Reshaping a nanobody against a YokE-like PH domain-containing protein

The starting design is a 120-residue nanobody: QVQLVESGGGMVQPGGSLRLSCAASGFLVLLHEMSWVRRAPGKGPEWVSSISPVSGDTLYADSVKGRFTISRDNAKNTLYLQMNSLKPEDTALYYCAKLSYTKRGESYDWGQGTQVTVSS

It sits against a YokE-like PH domain-containing protein from the Terrabacteria group: MTDIIYKKIKDFKKRYPATISWRLKAHSKVAAEHINDDEEVLYAFAAQKLPSVFNVTSTYAIVLTDKRILLAQKRLIFGYFYYTITPDMFNDLTLKMGLFWGKVIIDTVKETVCLTFISKSALREIETVLSKYMMQEKRQYETEITDEEHNKLKAELRDISENGEK

Folding the sequences together gives this model.
């Protein structure tokens, strides 16, 4: 799994070498350790994540799966960070083009995720991928909930029918 | 639910052209490596062409280079194979394939195929 994520991140960096990112295999390993056994990896890239007041910008692996978006980082000294965006958390996607680099801003119900120092030429690819992904996964997530509710109702109605009709 | 439905096959004379379509549902064609594979009568499966996820880089088997063109329409979630200058040896059942990666390894999803027959 680590090799698959790392390859996707390397391929992105090869297409967009102006993107500032480093220690890609280490971050890929953290992401791989948090992915479930039947979770499918669809897309991955690395970018600098804008930190809170006390953090310096640092590289994160951003991994899109069939279930969620993971952001993962291996710390320099010890430990790791990881963060998940599920389809129900997504509000909006904003791309900003600066003088030298671009930004991708993912607005969620919990917080705003800001990815920075991305090649300006990569913004169109990221917009296309994330927009389609978020729409597809949101529809699929809502469908799965509806199917579960529907199946629960079917089971309840079957129980009532068997007991009442006998 | 992953579903792949091939269409556009038929009978054509040598030198003719066909365009195959693969309508996909349950996943985004944009985010997966997609391939065309064919099976000629009495032979095993032969890889024909692939298109890379996202970047759209294409690869072709030597036997079809310059004659076949793989493409996709991400808005319609559909994969295509344009086949030109068809030869009798191109007669086969053509399948659309989706590649997936999980911790369990690589897996493929296939359609039922569409028949292409090239004869006089």
């Amino acid at each position: 799994m680590t090799d698959i994520i790392y390859k996707k991140i390397k391929d992105f960096k090869k297409r967009y070498p102006a993107t500032i990112s480093w220690r890609l295999k280490a971050h890929s390993k953290v992401a791989a350790e948090h992915i479930n056994d039947d979770e499918e990896v669809l897309y991955a890239f690395a970018a600098q994540k804008l930190p809170s007041v006390f953090n310096v910008t640092s590289t994160y692996a951003i991994v899109l799966t069939d279930k969620r978006i993971l952001l993962a980082q291996k710390r320099l000294i010890f430990g790791y960070f990881y963060y998940t965006i599920t389809p129900d958390m997504f509000n909006d996607l904003t791309l900003k083009m600066g003088l030298f680099w671009g930004k991708v801003i993912i607005d969620t119900v919990k917080e705003t995720v800001c990815l920075t120092f991305i090649s300006k030429s990569a913004l169109r690819e990221i917009e296309t991928v994330l927009s389609k992904y978020m729409m597809q996964e949101k529809r699929q997530y809502e469908t799965e909930i509806t199917d579960e509710e529907h199946n629960k109702l079917k089971a309840e109605l079957r129980d009532i029918s068997e007991n009442g009709e006998k | 639910q992953v579903q792949l439905v091939e269409s556009g096959g038929g009978m054509v004379q040598p030198g003719g052209s066909l365009r195959l379509s693969c309508a996909a549902s349950g996943f985004l064609v944009l985010l997966h490596e997609m391939s065309w594979v064919r099976r000629a009568p009495g032979k095993g499966p032969e890889w024909v062409s692939s298109i890379s996820p996202v970047s759209g880089d294409t690869l072709y088997a030597d036997s079809v280079k310059g004659r076949f063109t793989i493409s996709r329409d991400n808005a319609k979630n559909t994969l295509y194979l344009q086949m030109n200058s068809l030869k009798p040896e191109d007669t086969a059942l053509y399948y659309c394939a989706k590649l997936s990666y999980t911790k369990r390894g690589e897996s493929y999803d296939w359609g039922q195929g569409t028949q292409v027959t090239v004869s006089s």

Every structure and every effect on binding here is a computed prediction, not a measurement. Residues are numbered sequentially along each chain, without an antibody scheme.

The binder's CDR1 leucines and CDR2 Val54 rest on a target patch that includes Leu42, Tyr43 and helical Val129. CDR3 follows the target's acidic loop from Asp37 to Glu40, where binder Lys98 forms a salt bridge with Glu40. Each round changes the parent sequence, meaning the best design so far.

Q: In round 1, does the binder gain or lose affinity with His32→Ser and Tyr101→Thr? His32 hydrogen-bonds to target Glu40 and touches Leu42; Tyr101 meets target Ile4 and pairs backbones with Val41.

A: It gains predicted affinity and becomes the parent sequence. Ser32 has no stable contact, Thr101 keeps only Ile4, and binder Thr102 gains a hydrogen bond to target Asp37's backbone. Smaller side chains may let CDR3 settle better.

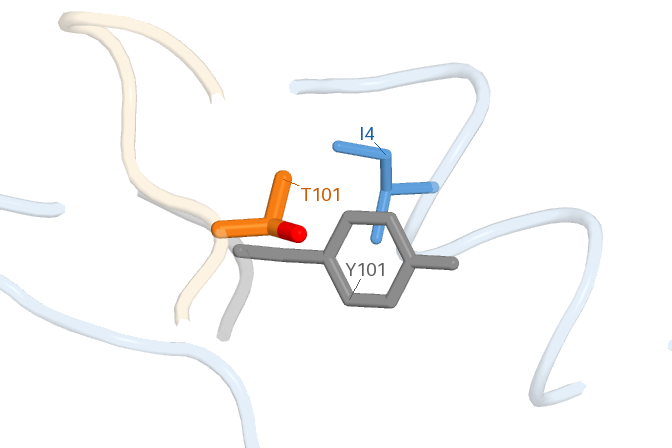
Tyr101→Thr beside target Ile4, with the old side chain gray, the new one orange and target residues blue. Here and below, any dashes link polar atoms that lie close in one sampled model; the text counts only contacts that most of the models share.

Q: What is the effect of Ser52→Lys and Thr101→Ile in round 2? Ser52 makes no lasting contact; Thr101 touches target Ile4.

A: Neutral, as predicted, so the parent sequence stays. Lys52 finds no partner, and Ile101 only grazes Ile4 and nearby target residues.

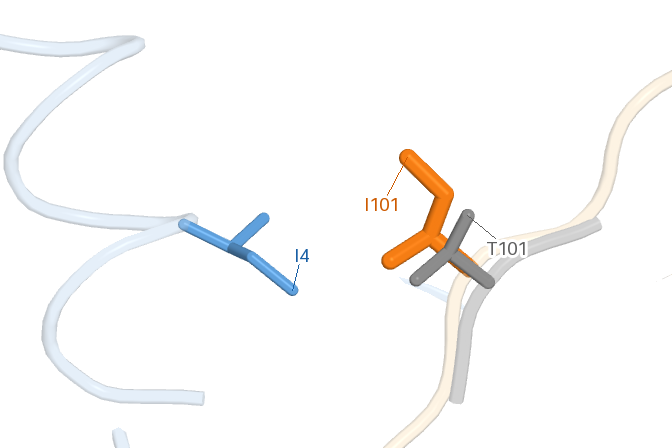
Thr101→Ile beside target Ile4.

Q: Where does round 3, Ser55→Thr with Ser100→Arg, stand? Ser55 has no regular partner, and Ser100 just brushes target Glu40.

A: Ahead in predicted binding, and both changes carry forward. Thr55 reaches target Arg15, while Arg100 lies against Glu40 and hydrogen-bonds to Asp38's backbone. Binder Thr101 regains the backbone pairing with target Val41. A long, positive side chain plausibly suits this acidic loop, though either change could contribute.

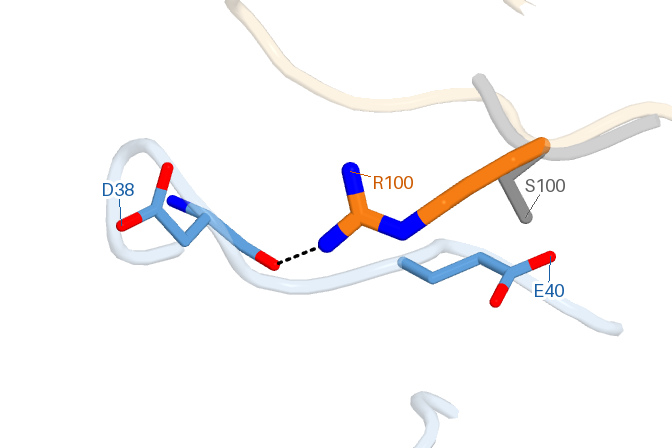
Ser100→Arg with target Asp38 and Glu40.

Q: How do Arg100→Ser and Thr101→Tyr affect recognition in round 4? Arg100 engages target Asp38 and Glu40; Thr101 engages Ile4 and Val41.

A: Predicted recognition suffers. Tyr101 keeps the same contacts, and Ser100 hydrogen-bonds to Glu40 but gives up Asp38. That lost bond, the lost charge or tyrosine's bulk could be responsible.

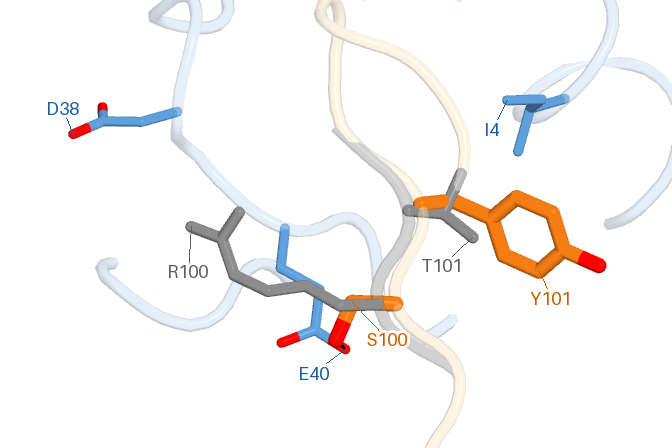
Thr101→Tyr and Arg100→Ser with target Ile4, Asp38 and Glu40.

Q: Does affinity rise or fall with Arg100→Gln and Lys103→Arg in round 5? Arg100 holds target Asp38's backbone; Lys103 touches target Met1, Ile35 and Asp37 and hydrogen-bonds to the Ala32 and Ile35 backbones.

A: Computed affinity falls. Arg103 keeps those hydrogen bonds and adds a salt bridge to Asp37, but Gln100 retains only Glu40, and the pairing with target Val41 goes. The new bridge apparently cannot cover the losses.

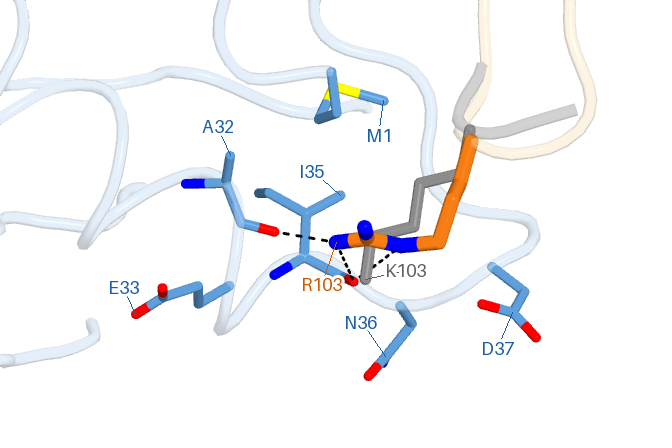
Lys103→Arg among target Met1, Ala32, Ile35 and Asp37.

Q: What do Ser32→Tyr and Arg100→Ser do in round 6? Ser32 has no stable contact, while Arg100 meets target Asp38 and Glu40.

A: The predicted effect is strongly negative. Tyr32 presses against target Glu40 and Leu42, and Ser100 hardly reaches Glu40. Binder Lys98 loses its salt bridge, and Thr101 leaves target Ile4 and Val41. The ring may crowd Glu40, compounding the loss of arginine.

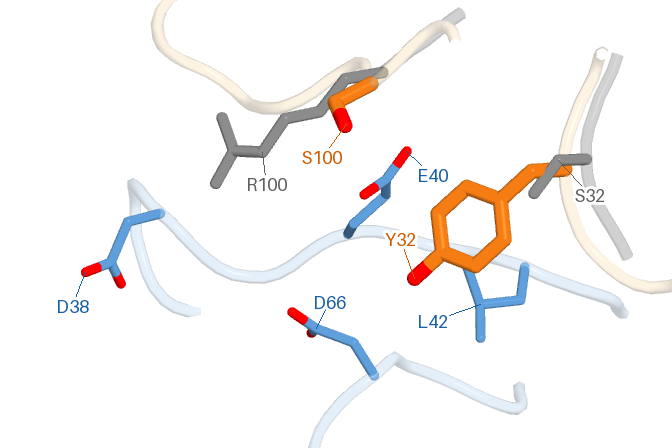
Arg100→Ser and Ser32→Tyr with target Asp38, Glu40, Leu42 and Asp66.

Q: Where do Leu28→Arg and Lys98→His leave the binder in round 7? Leu28 rests on target Lys132 and Gln136; Lys98 bridges to Glu40.

A: Far behind the parent sequence in modelled binding. Arg28 puts positive charge beside Lys132, His98 scarcely meets Glu40, and the binder shifts, losing hydrogen bonds to target Asp38 and Val41. Both repulsion and the missing bridge are plausible causes.

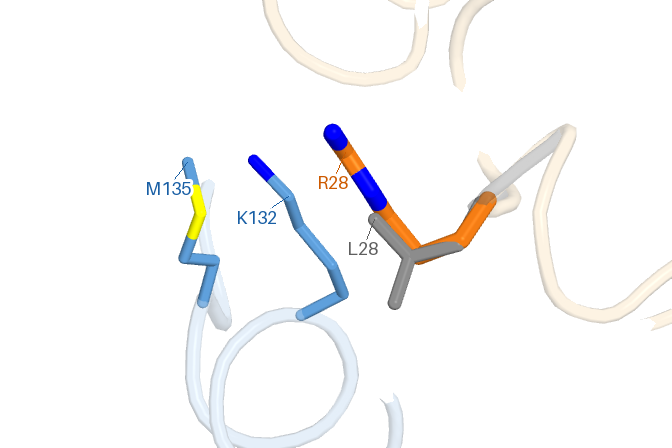
Leu28→Arg near target Lys132 and Met135, with the old binder overlaid on the new pose.

Q: What happens to recognition with Phe27→Ser and Thr102→Lys in round 8? Phe27 skims target Gln136 and Gln140; Thr102 lies along Asp38, Glu39 and Glu40.

A: It suffers badly in the prediction. Ser27 touches Gln136 and Lys102 loses Glu39. The pose moves, and binder Arg100 and Lys103 lose hydrogen bonds to the target's backbone. Lysine may fit poorly here despite its complementary charge, or Phe27 may support CDR1's shape.

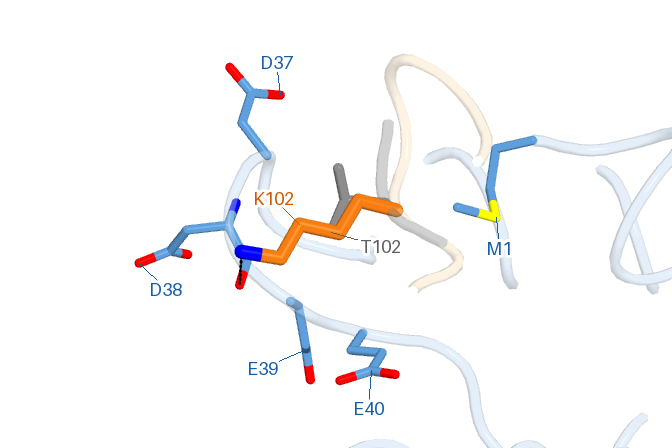
Thr102→Lys with target Met1 and Asp37 through Glu40.

Q: Is affinity gained or lost with Arg100→His and Arg104→Asp in round 9? Both arginines engage target Asp38, Arg100 at its backbone and Arg104 through a salt bridge.

A: A large loss is predicted. His100 touches only target Glu40, and Asp104 has no lasting partner. Removing positive charges while adding a negative one probably suits the acidic loop poorly.

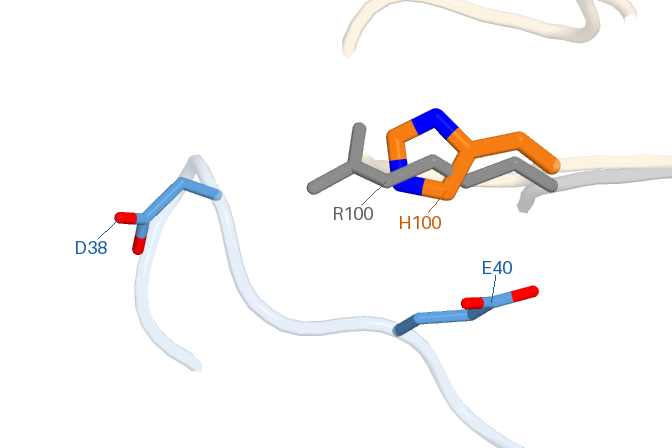
Arg100→His with target Asp38 and Glu40.

Q: What is the effect of Leu28→His and Arg100→Ser in round 10? Leu28 contacts target Lys132 and Gln136; Arg100 contacts Asp38 and Glu40.

A: Negative, by computation. In a shifted pose, His28 keeps leucine's partners and hydrogen-bonds to Lys132's backbone, while Ser100 bonds to Glu40. These additions may not replace arginine's charge and its hold on Asp38.

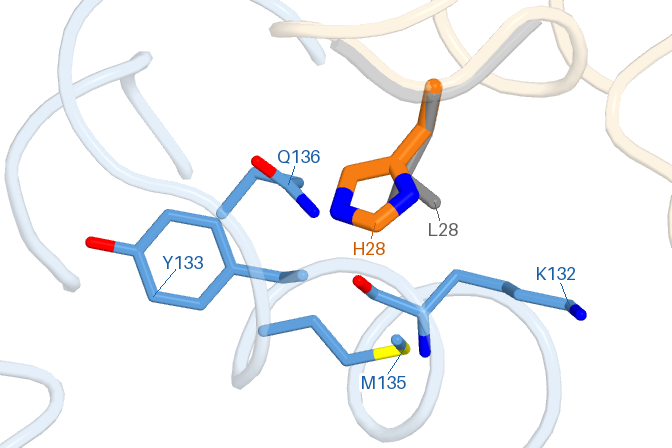
Leu28→His near target Lys132, Tyr133, Met135 and Gln136, with the old binder overlaid on the new pose.

Q: Where does round 11, Thr101→Tyr with Arg104→Asn, place? Thr101 meets target Ile4 and Val41; Arg104 bridges to Asp38.

A: Behind the parent sequence in predicted binding. Tyr101 preserves its contacts, but Asn104 merely brushes target Asp37, and binder Thr102 slips off Asp38 and Glu39. The missing salt bridge is a likely cause, although tyrosine may contribute.

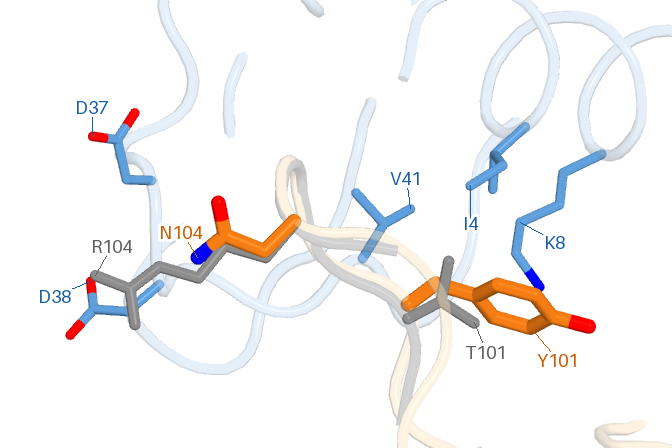
Thr101→Tyr and Arg104→Asn with target Ile4, Lys8, Asp37, Asp38 and Val41.

Q: How does recognition respond to Gly26→Tyr and Thr55→Val in round 12? Gly26 grazes target Gln136 and Gln140; Thr55 touches Arg15.

A: Modelled recognition looks essentially the same, and the parent sequence stays. The pose shifts, but Tyr26 only skims Gln136. Val55 still meets Arg15, suggesting that threonine's hydroxyl is dispensable.

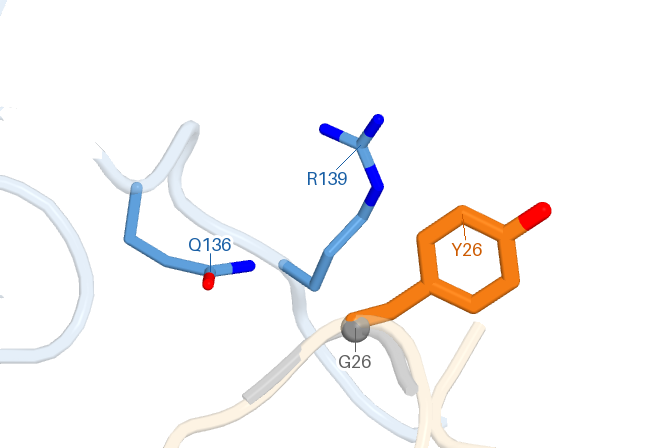
Gly26→Tyr near target Gln136 and Arg139, with the old binder overlaid on the new pose.

Q: Do Lys98→Arg and Arg104→His raise or lower affinity in round 13? The old residues form salt bridges with target Glu40 and Asp38, respectively.

A: They lower expected affinity. Arg98 keeps its bridge and binder Arg100 adds one to Glu40, but His104 simply leans on target Asp37. Extra pairing at Glu40 seems not to replace pairing at Asp38.

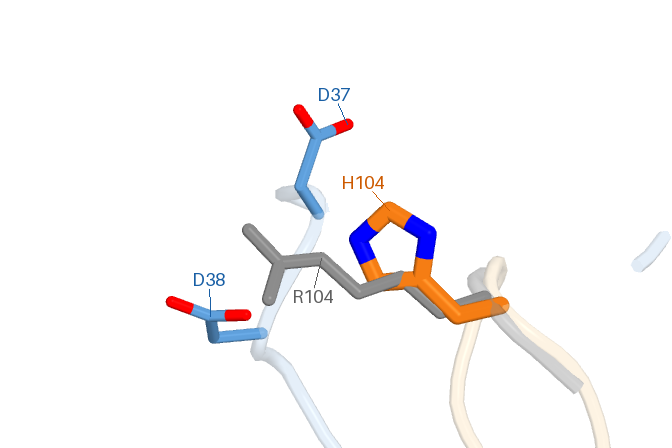
Arg104→His with target Asp37 and Asp38.

Q: What effect do Ser52→Lys and Glu106→Arg have in round 14? Neither old residue contacts the target consistently.

A: Positive, the prediction says, and both join the parent sequence. Neither new residue makes a stable contact, though the pose shifts and binder Arg104 now also touches target Asp37. Contacts explain little here; added positive charge may attract the acidic surface from a distance.

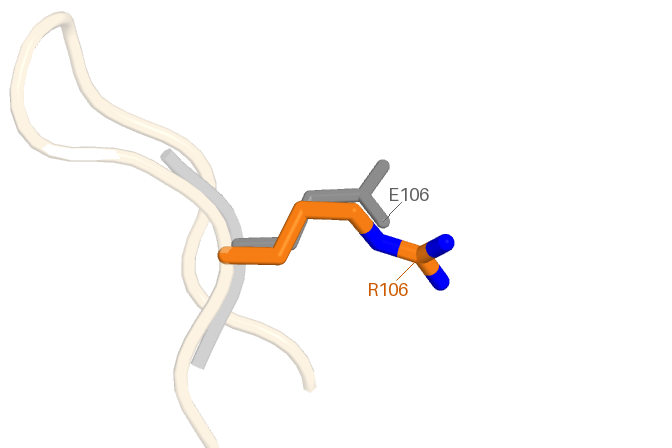
Glu106→Arg, with no target residue near enough to draw.

Q: Where does the binder stand with Arg100→Tyr and Lys103→Phe in round 15? The old side chains hydrogen-bond to the target's backbone, Arg100 at Asp38 and Lys103 at Ala32 and Ile35.

A: Far behind in computed binding. Tyr100 rests on target Glu40 and Phe103 occupies lysine's site, but those hydrogen bonds vanish. The rings seem to fill space without supplying the charge or suitably placed donors.

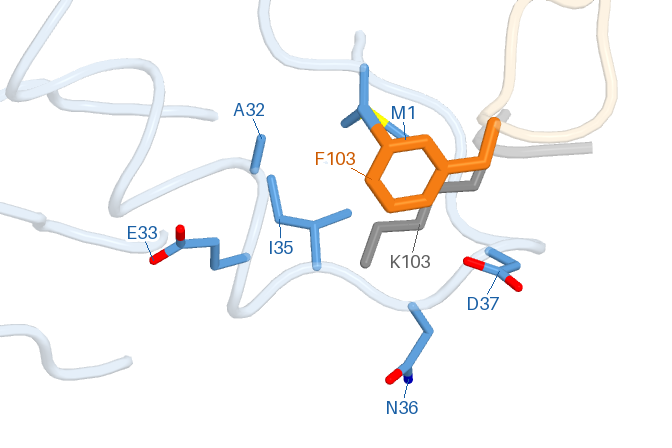
Lys103→Phe among target Met1, Ala32, Ile35 and Asp37.

Q: How is recognition affected by Leu28→Val and Thr101→Ile in round 16? Leu28 touches target Lys132 and Gln136; Thr101 meets Ile4 and Val41.

A: Predicted recognition is about the same, so neither change is kept. Both new residues retain those partners despite a shifted pose, suggesting that these sites tolerate modest aliphatic side chains.

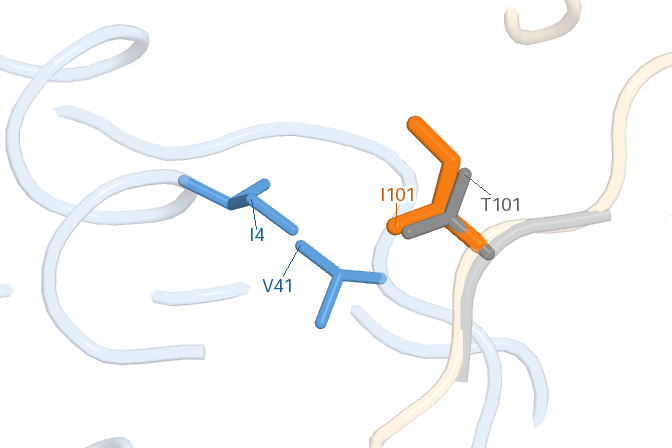
Thr101→Ile with target Ile4 and Val41, with the old binder overlaid on the new pose.

The best design overall comes from round 14 and is predicted to bind far better than the start. It carries His32→Ser, Ser52→Lys, Ser55→Thr, Ser100→Arg, Tyr101→Thr and Glu106→Arg.

Its sequence is: QVQLVESGGGMVQPGGSLRLSCAASGFLVLLSEMSWVRRAPGKGPEWVSSIKPVTGDTLYADSVKGRFTISRDNAKNTLYLQMNSLKPEDTALYYCAKLRTTKRGRSYDWGQGTQVTVSS

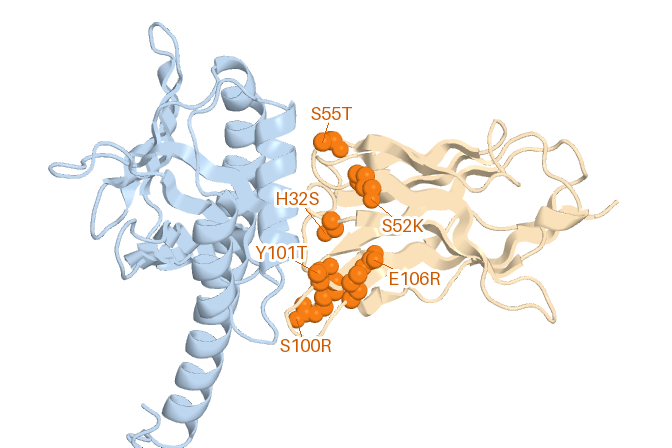
The whole final complex, with the target pale blue, the binder pale orange and side chains that differ from the start as orange spheres.

For this target, the predictions favor a positively charged CDR3 that hydrogen-bonds along the acidic loop. Binder Lys98 pairs with target Glu40, and binder Arg104 with target Asp38, while Arg100 and Lys103 grip the target's backbone. Every variant replacing Arg100 or Arg104 is predicted to bind less well, although changes always come in pairs, so individual roles remain inferences. Positive residues at binder positions 52 and 106 are favored together, even without direct contact.

Elsewhere, the predictions favor modest size: serine at binder position 32, threonine or isoleucine at 101, threonine at 102, and threonine or valine at 55. Binder Leu28, Leu30, Leu31 and Val54 supply nonpolar contact with the target's helix and adjoining strand, with valine tolerated at 28. They argue against bulky rings at 32 and 101, an aromatic at 103, lysine at 102, positive charge beside target Lys132, and giving up the salt bridges to target Asp38 and Glu40.